# Designing an antibody Fv against a nucleotidyltransferase domain protein

The target is the polymerase beta nucleotidyltransferase domain-containing protein from Coraliomargarita sinensis.

Target sequence: MSILDTVDAAALTEEAIRAIADRTLPHDKLVLFGSRARGDARARSDFDLAVFPQTGFADEDLIRFTDALERSSKIIYPLDTVDTRTVSPATLEKIDNEGRVWKN

Starting Fv, with VH and VL each numbered sequentially: VH: EVQLQQSGPDLVKPGASVKISCKTSGYNFTDSDLHWVKQSHGKSLEWIGGIVLIIDIISYNQKFKDKATMTVDKSSSTGYMELRSLTSEDSAVYYCTRESFIPDGEDDSDYWGQGTLVTVSS VL: DIQMTQTTSSLSASLGDRVTITCSASQGIGNKLNWYQQKPDGTVKLLIYYASNLASGVPSRFSGSGSGTDYSLTISNLEPEDIATYYCQQDKFGLWTFGGGTKLEIK

Predicted complex (target, then binder):
């Protein structure tokens, strides 16, 4: 399928994030939360991402993930990535209530 | 090993069309982007366009939107670029090049084809 | 549209010299800047990606720096094999723009 006249920048960004996560966080859960998960995002809103580390997670995995996100030419929106082991209970509840799972 | 093998060279008449192939091997074709670049003799590199194969997004440099058509055959891991209504200004070397979709380590190198010389003679 | 400018189109230097090639973008590109080497036979090779990362197999005498709109490629110890034309290229937003190139010659 060819989309010669239209670039869906949000769809491209989502696919890039998922592909990077599949490669750098193979066993960990990734959840979109915040305004884009709720459906009330503005055009320039951040993608708020929560990483749920699993058994075998290394701190360098998160660094590889965030470095790859930063270097990607396909990601044109601001990103905010949090490690769910270090967020407040209030933030974790927000993620649990409104989050959309992008990767298990 | 990663290889991008281009067809050609091509000698063509004004007003005709030419279709250049770029046969790839040594990597997962759909997990990369494929780009085409023009270089006229003694000039700089010009981006023609690119295809993000994982979600089938095609982007063209506006300068080439009415000149070039890029297609792929995923079953043969081959990209194609057709140039139409050829003039002497289209005489150039044309490159295909692979860009990794995921720029995060060992598999994020760009690889270039050997180039295809197209000569449009009046 | 993002325009890339390499104001020096040709540069002569001696073997062993430290050479710096510059590149400017018409707007900020967030370090999404690559450097390519094109040998006289037409062969093109990626040298630097994301402004400062050395591509696989590239000698350590090559380095990249810069941010925002201003970027540089440095060769710390010029060797005969470094005779080539050097292009910067931005890829922000999935669209590519090349600079005009800087041809490097040995005195």
């Amino acid at each position: 399928m060819s989309i010669l006249d239209t670039v869906d920048a949000a769809a491209l960004t989502e696919e890039a994030i998922r592909a990077i996560a599949d490669r750098t966080l193979p066993h960990d859960k990734l959840v979109l939360f915040g305004s884009r998960a709720r459906g009330d995002a503005r055009a320039r809103s951040d993608f708020d991402l929560a990483v749920f580390p699993q058994t075998g997670f290394a701190d360098e995995d998160l660094i590889r993930f965030t470095d790859a996100l930063e270097r990607s030419s396909k990601i044109i929106y601001p990103l905010d990535t949090v490690d769910t082991r270090t967020v407040s209970p209030a933030t974790l509840e927000k993620i649990d209530n409104e989050g959309r799972v992008w990767k298990n | 090993e990663v290889q991008l093998q281009q067809s050609g060279p091509d000698l063509v008449k004004p007003g005709a069309s030419v279709k250049i192939s770029c046969k790839t091997s040594g990597y997962n074709f759909t997990d990369s982007d494929l780009h085409w670049v023009k270089q006229s003799h003694g000039k700089s590199l010009e981006w023609i366009g690119g295809i993000v194969l994982i979600i089938d997004i095609i982007s063209y440099n506006q300068k080439f939107k009415d000149k070039a058509t890029m297609t792929v055959d995923k079953s043969s891991s081959t990209g194609y670029m057709e140039l139409r209504s050829l003039t002497s200004e289209d005489s150039a070397v044309y490159y295909c090049t692979r860009e990794s979709f995921i720029p995060d380590g060992e598999d994020d190198s760009d690889y270039w084809g050997q180039g295809t010389l197209v000569t449009v003679s009046s | 549209d993002i325009q890339m400018t390499q104001t020096t189109s040709s540069l002569s230097a001696s073997l062993g010299d430290r050479v710096t090639i510059t590149c400017s973008a018409s707007q900020g590109i967030g370090n999404k800047l690559n450097w390519y080497q094109q040998k006289p036979d037409g062969t093109v090779k990626l040298l630097i990606y994301y402004a400062s990362n050395l591509a696989s197999g590239v000698p350590s005498r090559f380095s990249g720096s810069g941010s925002g709109t201003d970027y540089s490629l440095t060769i710390s110890n010029l060797e005969p094999e470094d005779i080539a034309t050097y292009y910067c290229q931005q890829d922000k937003f999935g669209l590519w723009t090349f600079g005009g190139g800087t041809k490097l010659e040995i005195k």

Every structure and binding effect described here is computed rather than measured.

Round 1. Is predicted binding preserved with VH I55Y and D56S? Result: No, it is reduced. VH Ile55 originally rests against target Leu12 and Glu15, while VH Asp56 has no lasting contact. The variant cannot be placed reliably, so crowding by the larger tyrosine is only a guess. The starting design remains the reference.

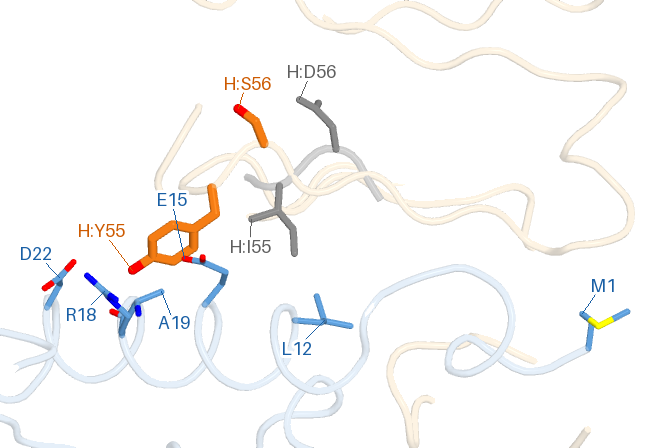
VH I55Y and D56S near target Leu12 and Glu15, with old side chains gray, new ones orange and target residues blue. The close-ups each come from a single predicted structure, whose polar contacts are dashed; the description keeps to bonds found in a majority of the models.

Round 2. Is it true that VL Y49R, D91F and F93Y would leave binding unaffected? Result: Yes, essentially unaffected in the prediction, so the reference stays. VL Phe91 packs against target Ser73, VL Tyr93 keeps the contact with target Ile76, and VL Arg49 gives up a glancing touch on target Arg71. The salt bridge to target Arg23 passes from VH Asp104 to VH Asp31.

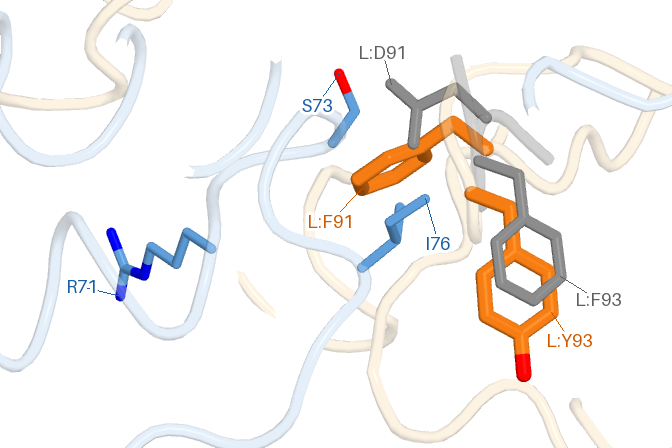
VL F93Y and D91F beside target Arg71, Ser73 and Ile76.

Round 3. Do VH F101L and D107F make modelled binding tighter or looser? Result: Looser, and both are dropped. In the reference, VH Phe101 lies against target Glu15, Ala16, Ala19 and Lys74, and VH Asp107 grazes target Arg23. Without a trustworthy pose for the variant, neither change can be blamed.

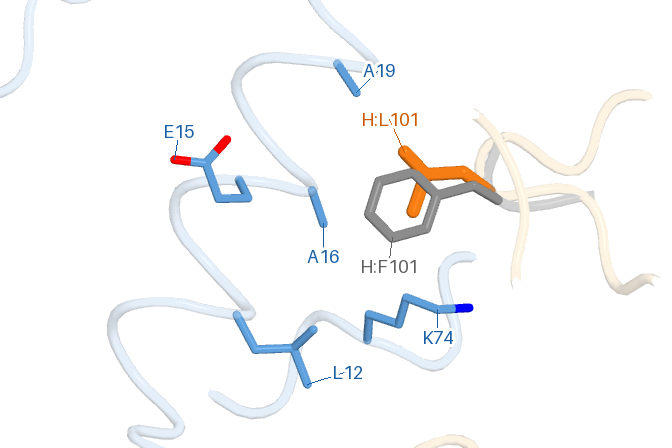
VH F101L among target Glu15, Ala16, Ala19 and Lys74.

Round 4. Is predicted binding preserved with VH V52I and VL F93L? Result: Preserved and improved, making this the reference. The longer VH Ile52 settles against target Leu12 and Lys74, which valine scarcely reached. VL Leu93 keeps target Ile76, adds Leu12 and forms a backbone hydrogen bond with Ser73. Closer packing around target Leu12 from both chains plausibly explains the gain.

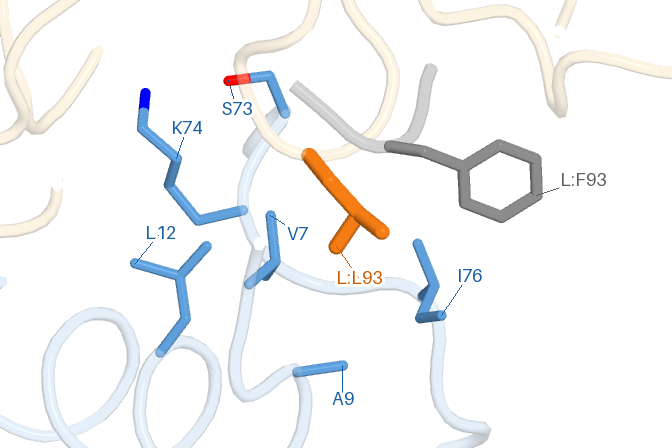
VL F93L near target Leu12, Ser73 and Ile76.

Round 5. Would VH F101L with VL K32H and N53Q leave binding unaffected? Result: Yes, predicted binding is essentially unchanged, and none is kept. VL His32 loses lysine's hydrogen bonds to the backbone of target Ser72 and Ile75, and VH Leu101 loses target Ala16. VL Gln53 packs more fully against target Arg71, perhaps compensating.

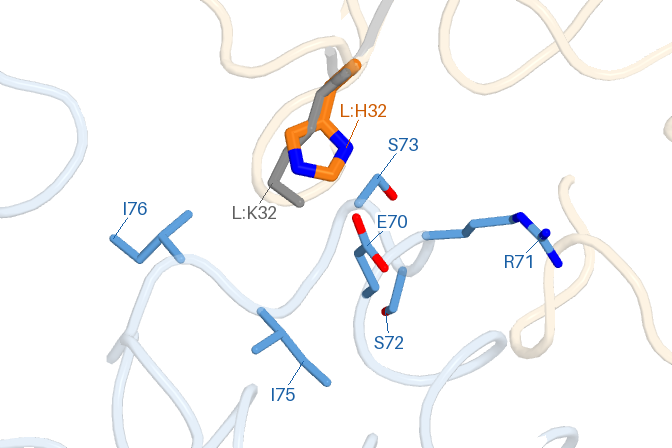
VL K32H beside target Ser72, Ser73 and Ile75.

Round 6. Is the VH D33G and I57Q variant expected to bind more tightly or more loosely? Result: More loosely, so the reference stands. VH Gln57 makes new contacts with target Val7 and the Asp8 backbone, but glycine removes the salt bridge from VH Asp33 to target Lys74. That charge pair probably matters more than the additions.

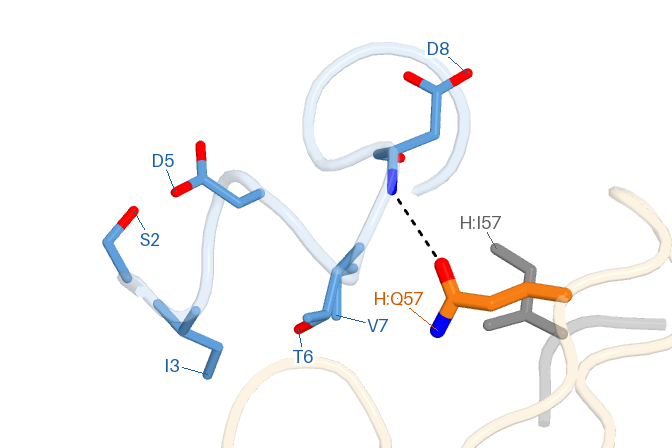
VH I57Q near target Val7 and Asp8.

Round 7. Does predicted binding hold up with VH D104M and VL Y50N and L93Y? Result: No, it is reduced, and the changes are discarded. VL Tyr50 hydrogen-bonds to target Glu70 and packs against Glu70 and Arg71, which the shorter asparagine hardly reaches. VL Tyr93 loses target Leu12, while VH Met104 gains only faint contacts. Either VL change could explain the drop.

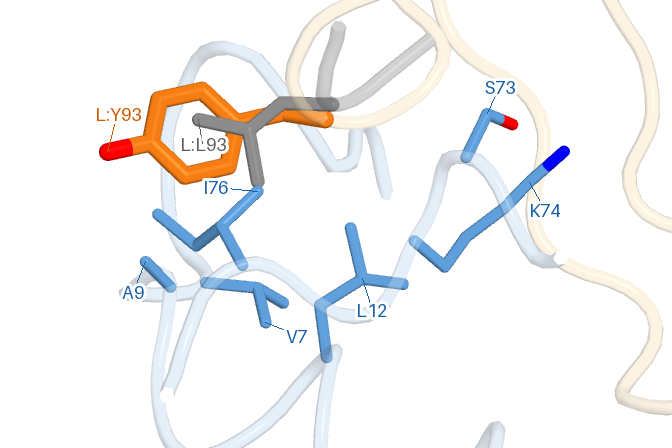
VL L93Y near target Leu12, Ser73 and Ile76.

Round 8. Is it true that VH F101L and VL K92I would leave binding unaffected? Result: Yes, the prediction is about the same, and the reference stays. VH Leu101 covers target Ala16, Ala19 and Lys74 as phenylalanine does, while VL Ile92 trades target Ile76 for Met1. Leucine's apparent adequacy casts suspicion on D107F in round 3, although the background differs.

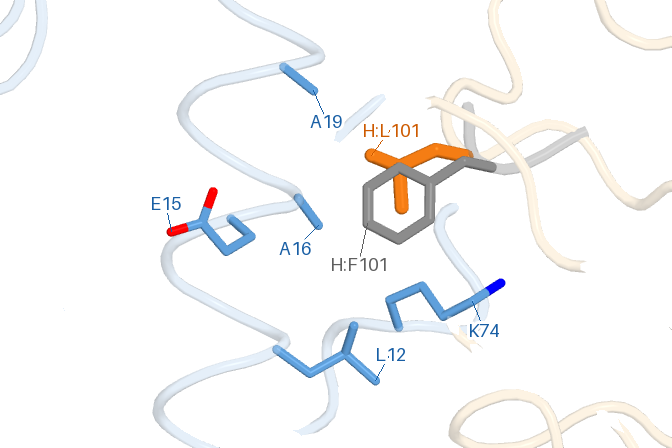
VH F101L beside target Ala16, Ala19 and Lys74.

Round 9. Do VH I54F, I57L and F101L tighten or loosen modelled binding? Result: They tighten it, and all enter the reference. VH Phe54 reaches target Ala19, where isoleucine had no stable contact, and VH Leu57 brushes target Ile3 and Val7. VH Leu101 keeps target Ala19 but exchanges Ala16 and Lys74 for Ile20 and Arg23, and VH Ile102 gains target Thr24 and Ala68. Together, the changes seem to extend hydrophobic coverage along the helix.

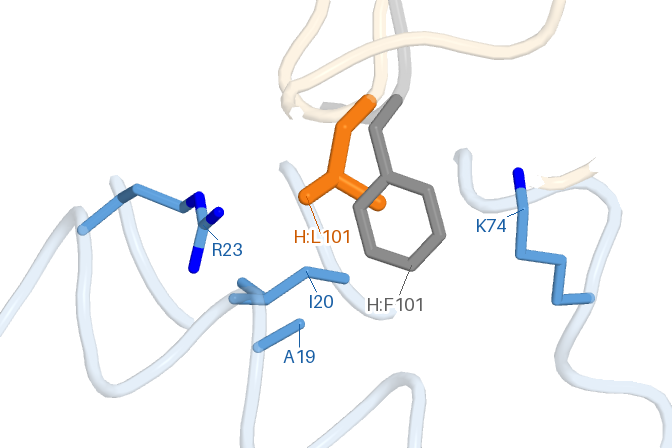
VH F101L near target Ala19, Ile20 and Arg23, with the old binder laid onto the new pose.

Round 10. Is predicted binding preserved with VH F54V and P103K and VL L95F? Result: No, it is greatly reduced, and none is kept. The small VH Val54 loses target Ala19, VL Phe95 loses target Ile3, and VH Lys103 only skims target Ala68. The salt bridge from VH Asp31 to target Arg23 also disappears, so several losses may contribute.

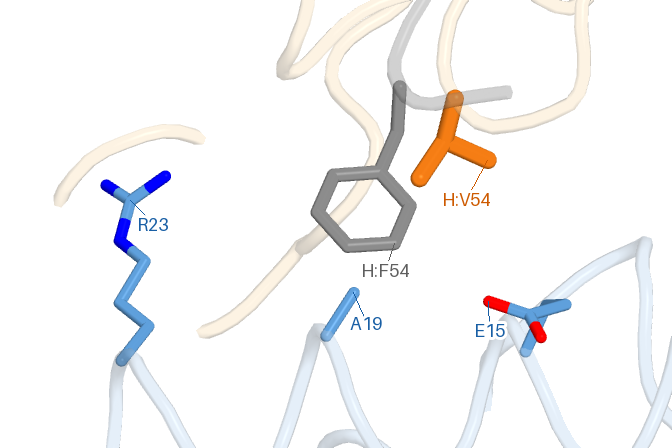
VH F54V beside target Glu15, Ala19 and Arg23.

Round 11. Would VH D33F with VL Y49F and Y50R leave binding unaffected? Result: No, predicted binding drops sharply, and the reference stands. No dependable pose emerges, but the old contacts suggest reasons. VH Phe33 cannot form a salt bridge with target Lys74, and VL Arg50 would put positive charge beside target Arg71, against which both tyrosines rest.

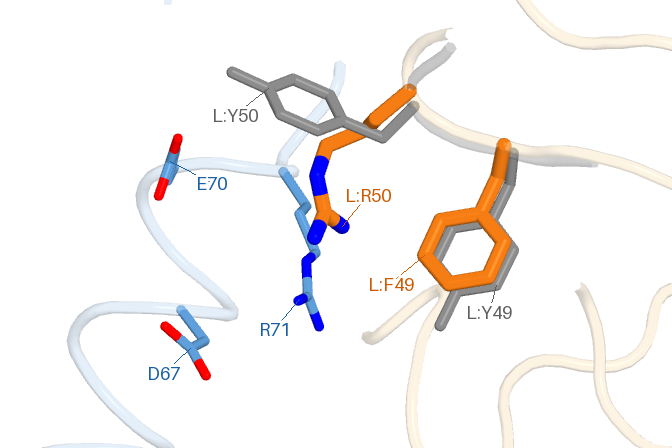
VL Y50R and Y49F near target Glu70 and Arg71, with the variant laid onto the earlier design's pose.

Round 12. Is the VL N31K and K92I variant predicted to bind more tightly or more loosely? Result: Neither; it does about as well and is not adopted. VL position 31 has no steady partner with either side chain. VL Ile92 swaps target Ile76 for Ile3, apparently an even trade.

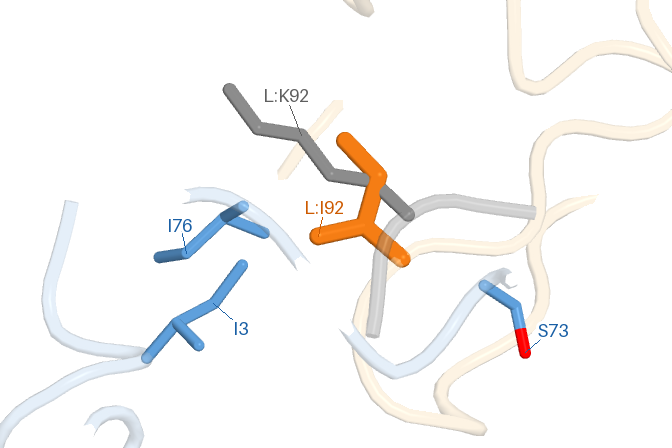
VL K92I near target Ile3, Ser73 and Ile76.

Round 13. Is modelled binding preserved with VH D31H and L57F and VL L95F? Result: No, it falls steeply, and the changes are dropped. VH His31 loses the salt bridge to target Arg23. VH Phe57 meets target Val7 and VL Phe95 retains target Ile3, but the pose shifts and VH Leu101 leaves target Ile20 and Arg23. Both the missing charge and the added bulk are plausible causes.

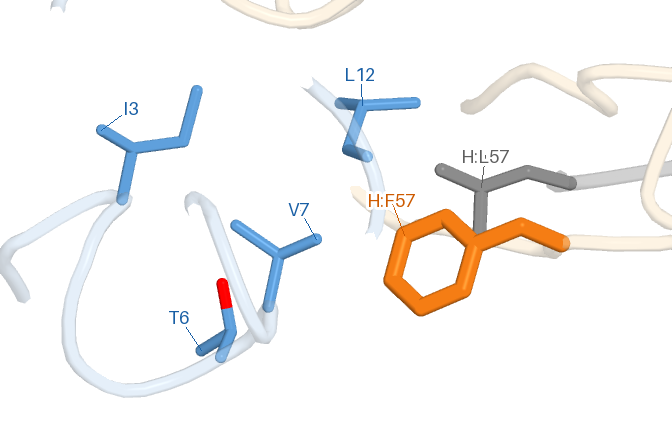
VH L57F near target Ile3, Val7 and Leu12.

Round 14. Is it true that VH I55V and S100P with VL N53Q would leave binding unaffected? Result: No, predicted binding rises, and this becomes the reference. The changed residues' own contacts do not explain it: VH Val55 still meets target Glu15, VL Gln53 still meets target Arg71, and VH Pro100, like serine, has no steady partner. Next door, VH Glu99 gains a salt bridge to target Lys74, possibly because proline stiffens the loop.

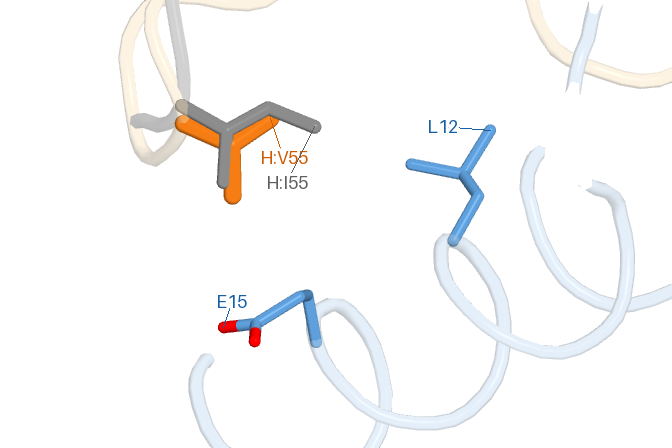
VH I55V beside target Leu12 and Glu15.

Round 15. Do VH I52N and VL L93Y make predicted binding tighter or looser? Result: Much looser, so the reference stays. VH Ile52 and VL Leu93 both press against target Leu12, and Leu93 also covers target Val7, Ala9 and Ile76. The variant's pose is uncertain, but a polar amide and a bulky ring probably suit this greasy patch poorly.

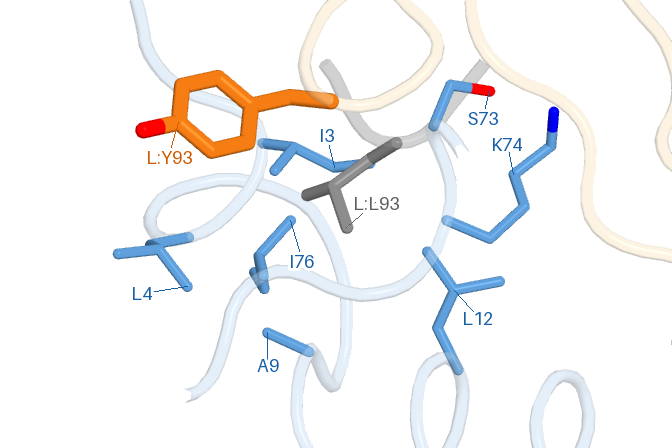
VL L93Y among target Ala9, Leu12 and Ile76.

Round 16. Is predicted binding preserved with VH S109P and VL K92I? Result: Yes, essentially preserved, and the reference is unchanged. VH position 109 makes no lasting contact either way. VL Ile92 only grazes target Ser73 and Ile76, so lysine's packing against Ile76 again looks dispensable.

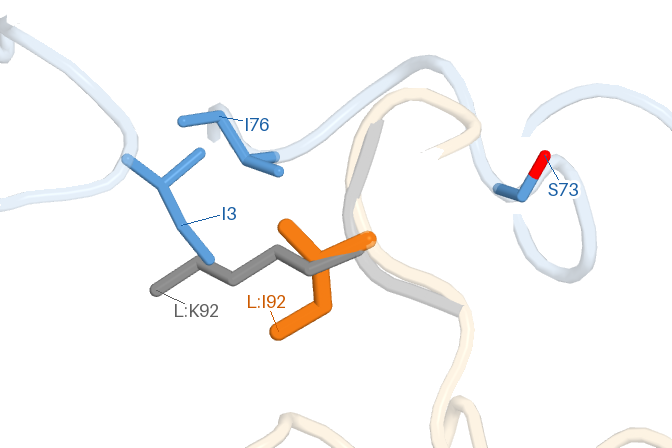
VL K92I beside target Ile3, Ser73 and Ile76.

The best design comes from round 14 and is predicted to bind far better than the start, with a confidently modelled interface. It carries VH V52I, I54F, I55V, I57L, S100P and F101L, and VL N53Q and F93L.

Final sequence: VH: EVQLQQSGPDLVKPGASVKISCKTSGYNFTDSDLHWVKQSHGKSLEWIGGIILFVDLISYNQKFKDKATMTVDKSSSTGYMELRSLTSEDSAVYYCTREPLIPDGEDDSDYWGQGTLVTVSS VL: DIQMTQTTSSLSASLGDRVTITCSASQGIGNKLNWYQQKPDGTVKLLIYYASQLASGVPSRFSGSGSGTDYSLTISNLEPEDIATYYCQQDKLGLWTFGGGTKLEIK

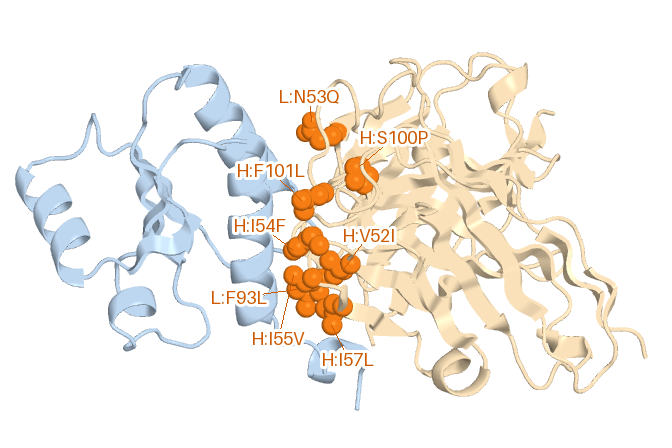
The final complex, with the target pale blue, the binder pale orange and side chains that differ from the start as orange spheres.

For this target, the predictions favor acidic partners for its basic residues: VH Asp31 for target Arg23, and VH Asp33 and Glu99 for target Lys74. They favor aliphatic side chains at VH 52 and VL 93 around target Leu12, and an aromatic VH 54 with aliphatic VH 101 and 102 along target Ala19, Ile20 and Arg23. Tyrosine at VL 50 supplies hydrogen bonds to target Glu70 and packing against Arg71. VL 31, VL 92 and VH 109 appear tolerant.

The predictions argue against removing the acids at VH 31 and 33, making VH 52 polar, shrinking VH 54, replacing VL Tyr50, or swapping the leucines at VL 93 and 95 for aromatic rings. Because the changes come in groups, each of these single-position preferences remains an inference.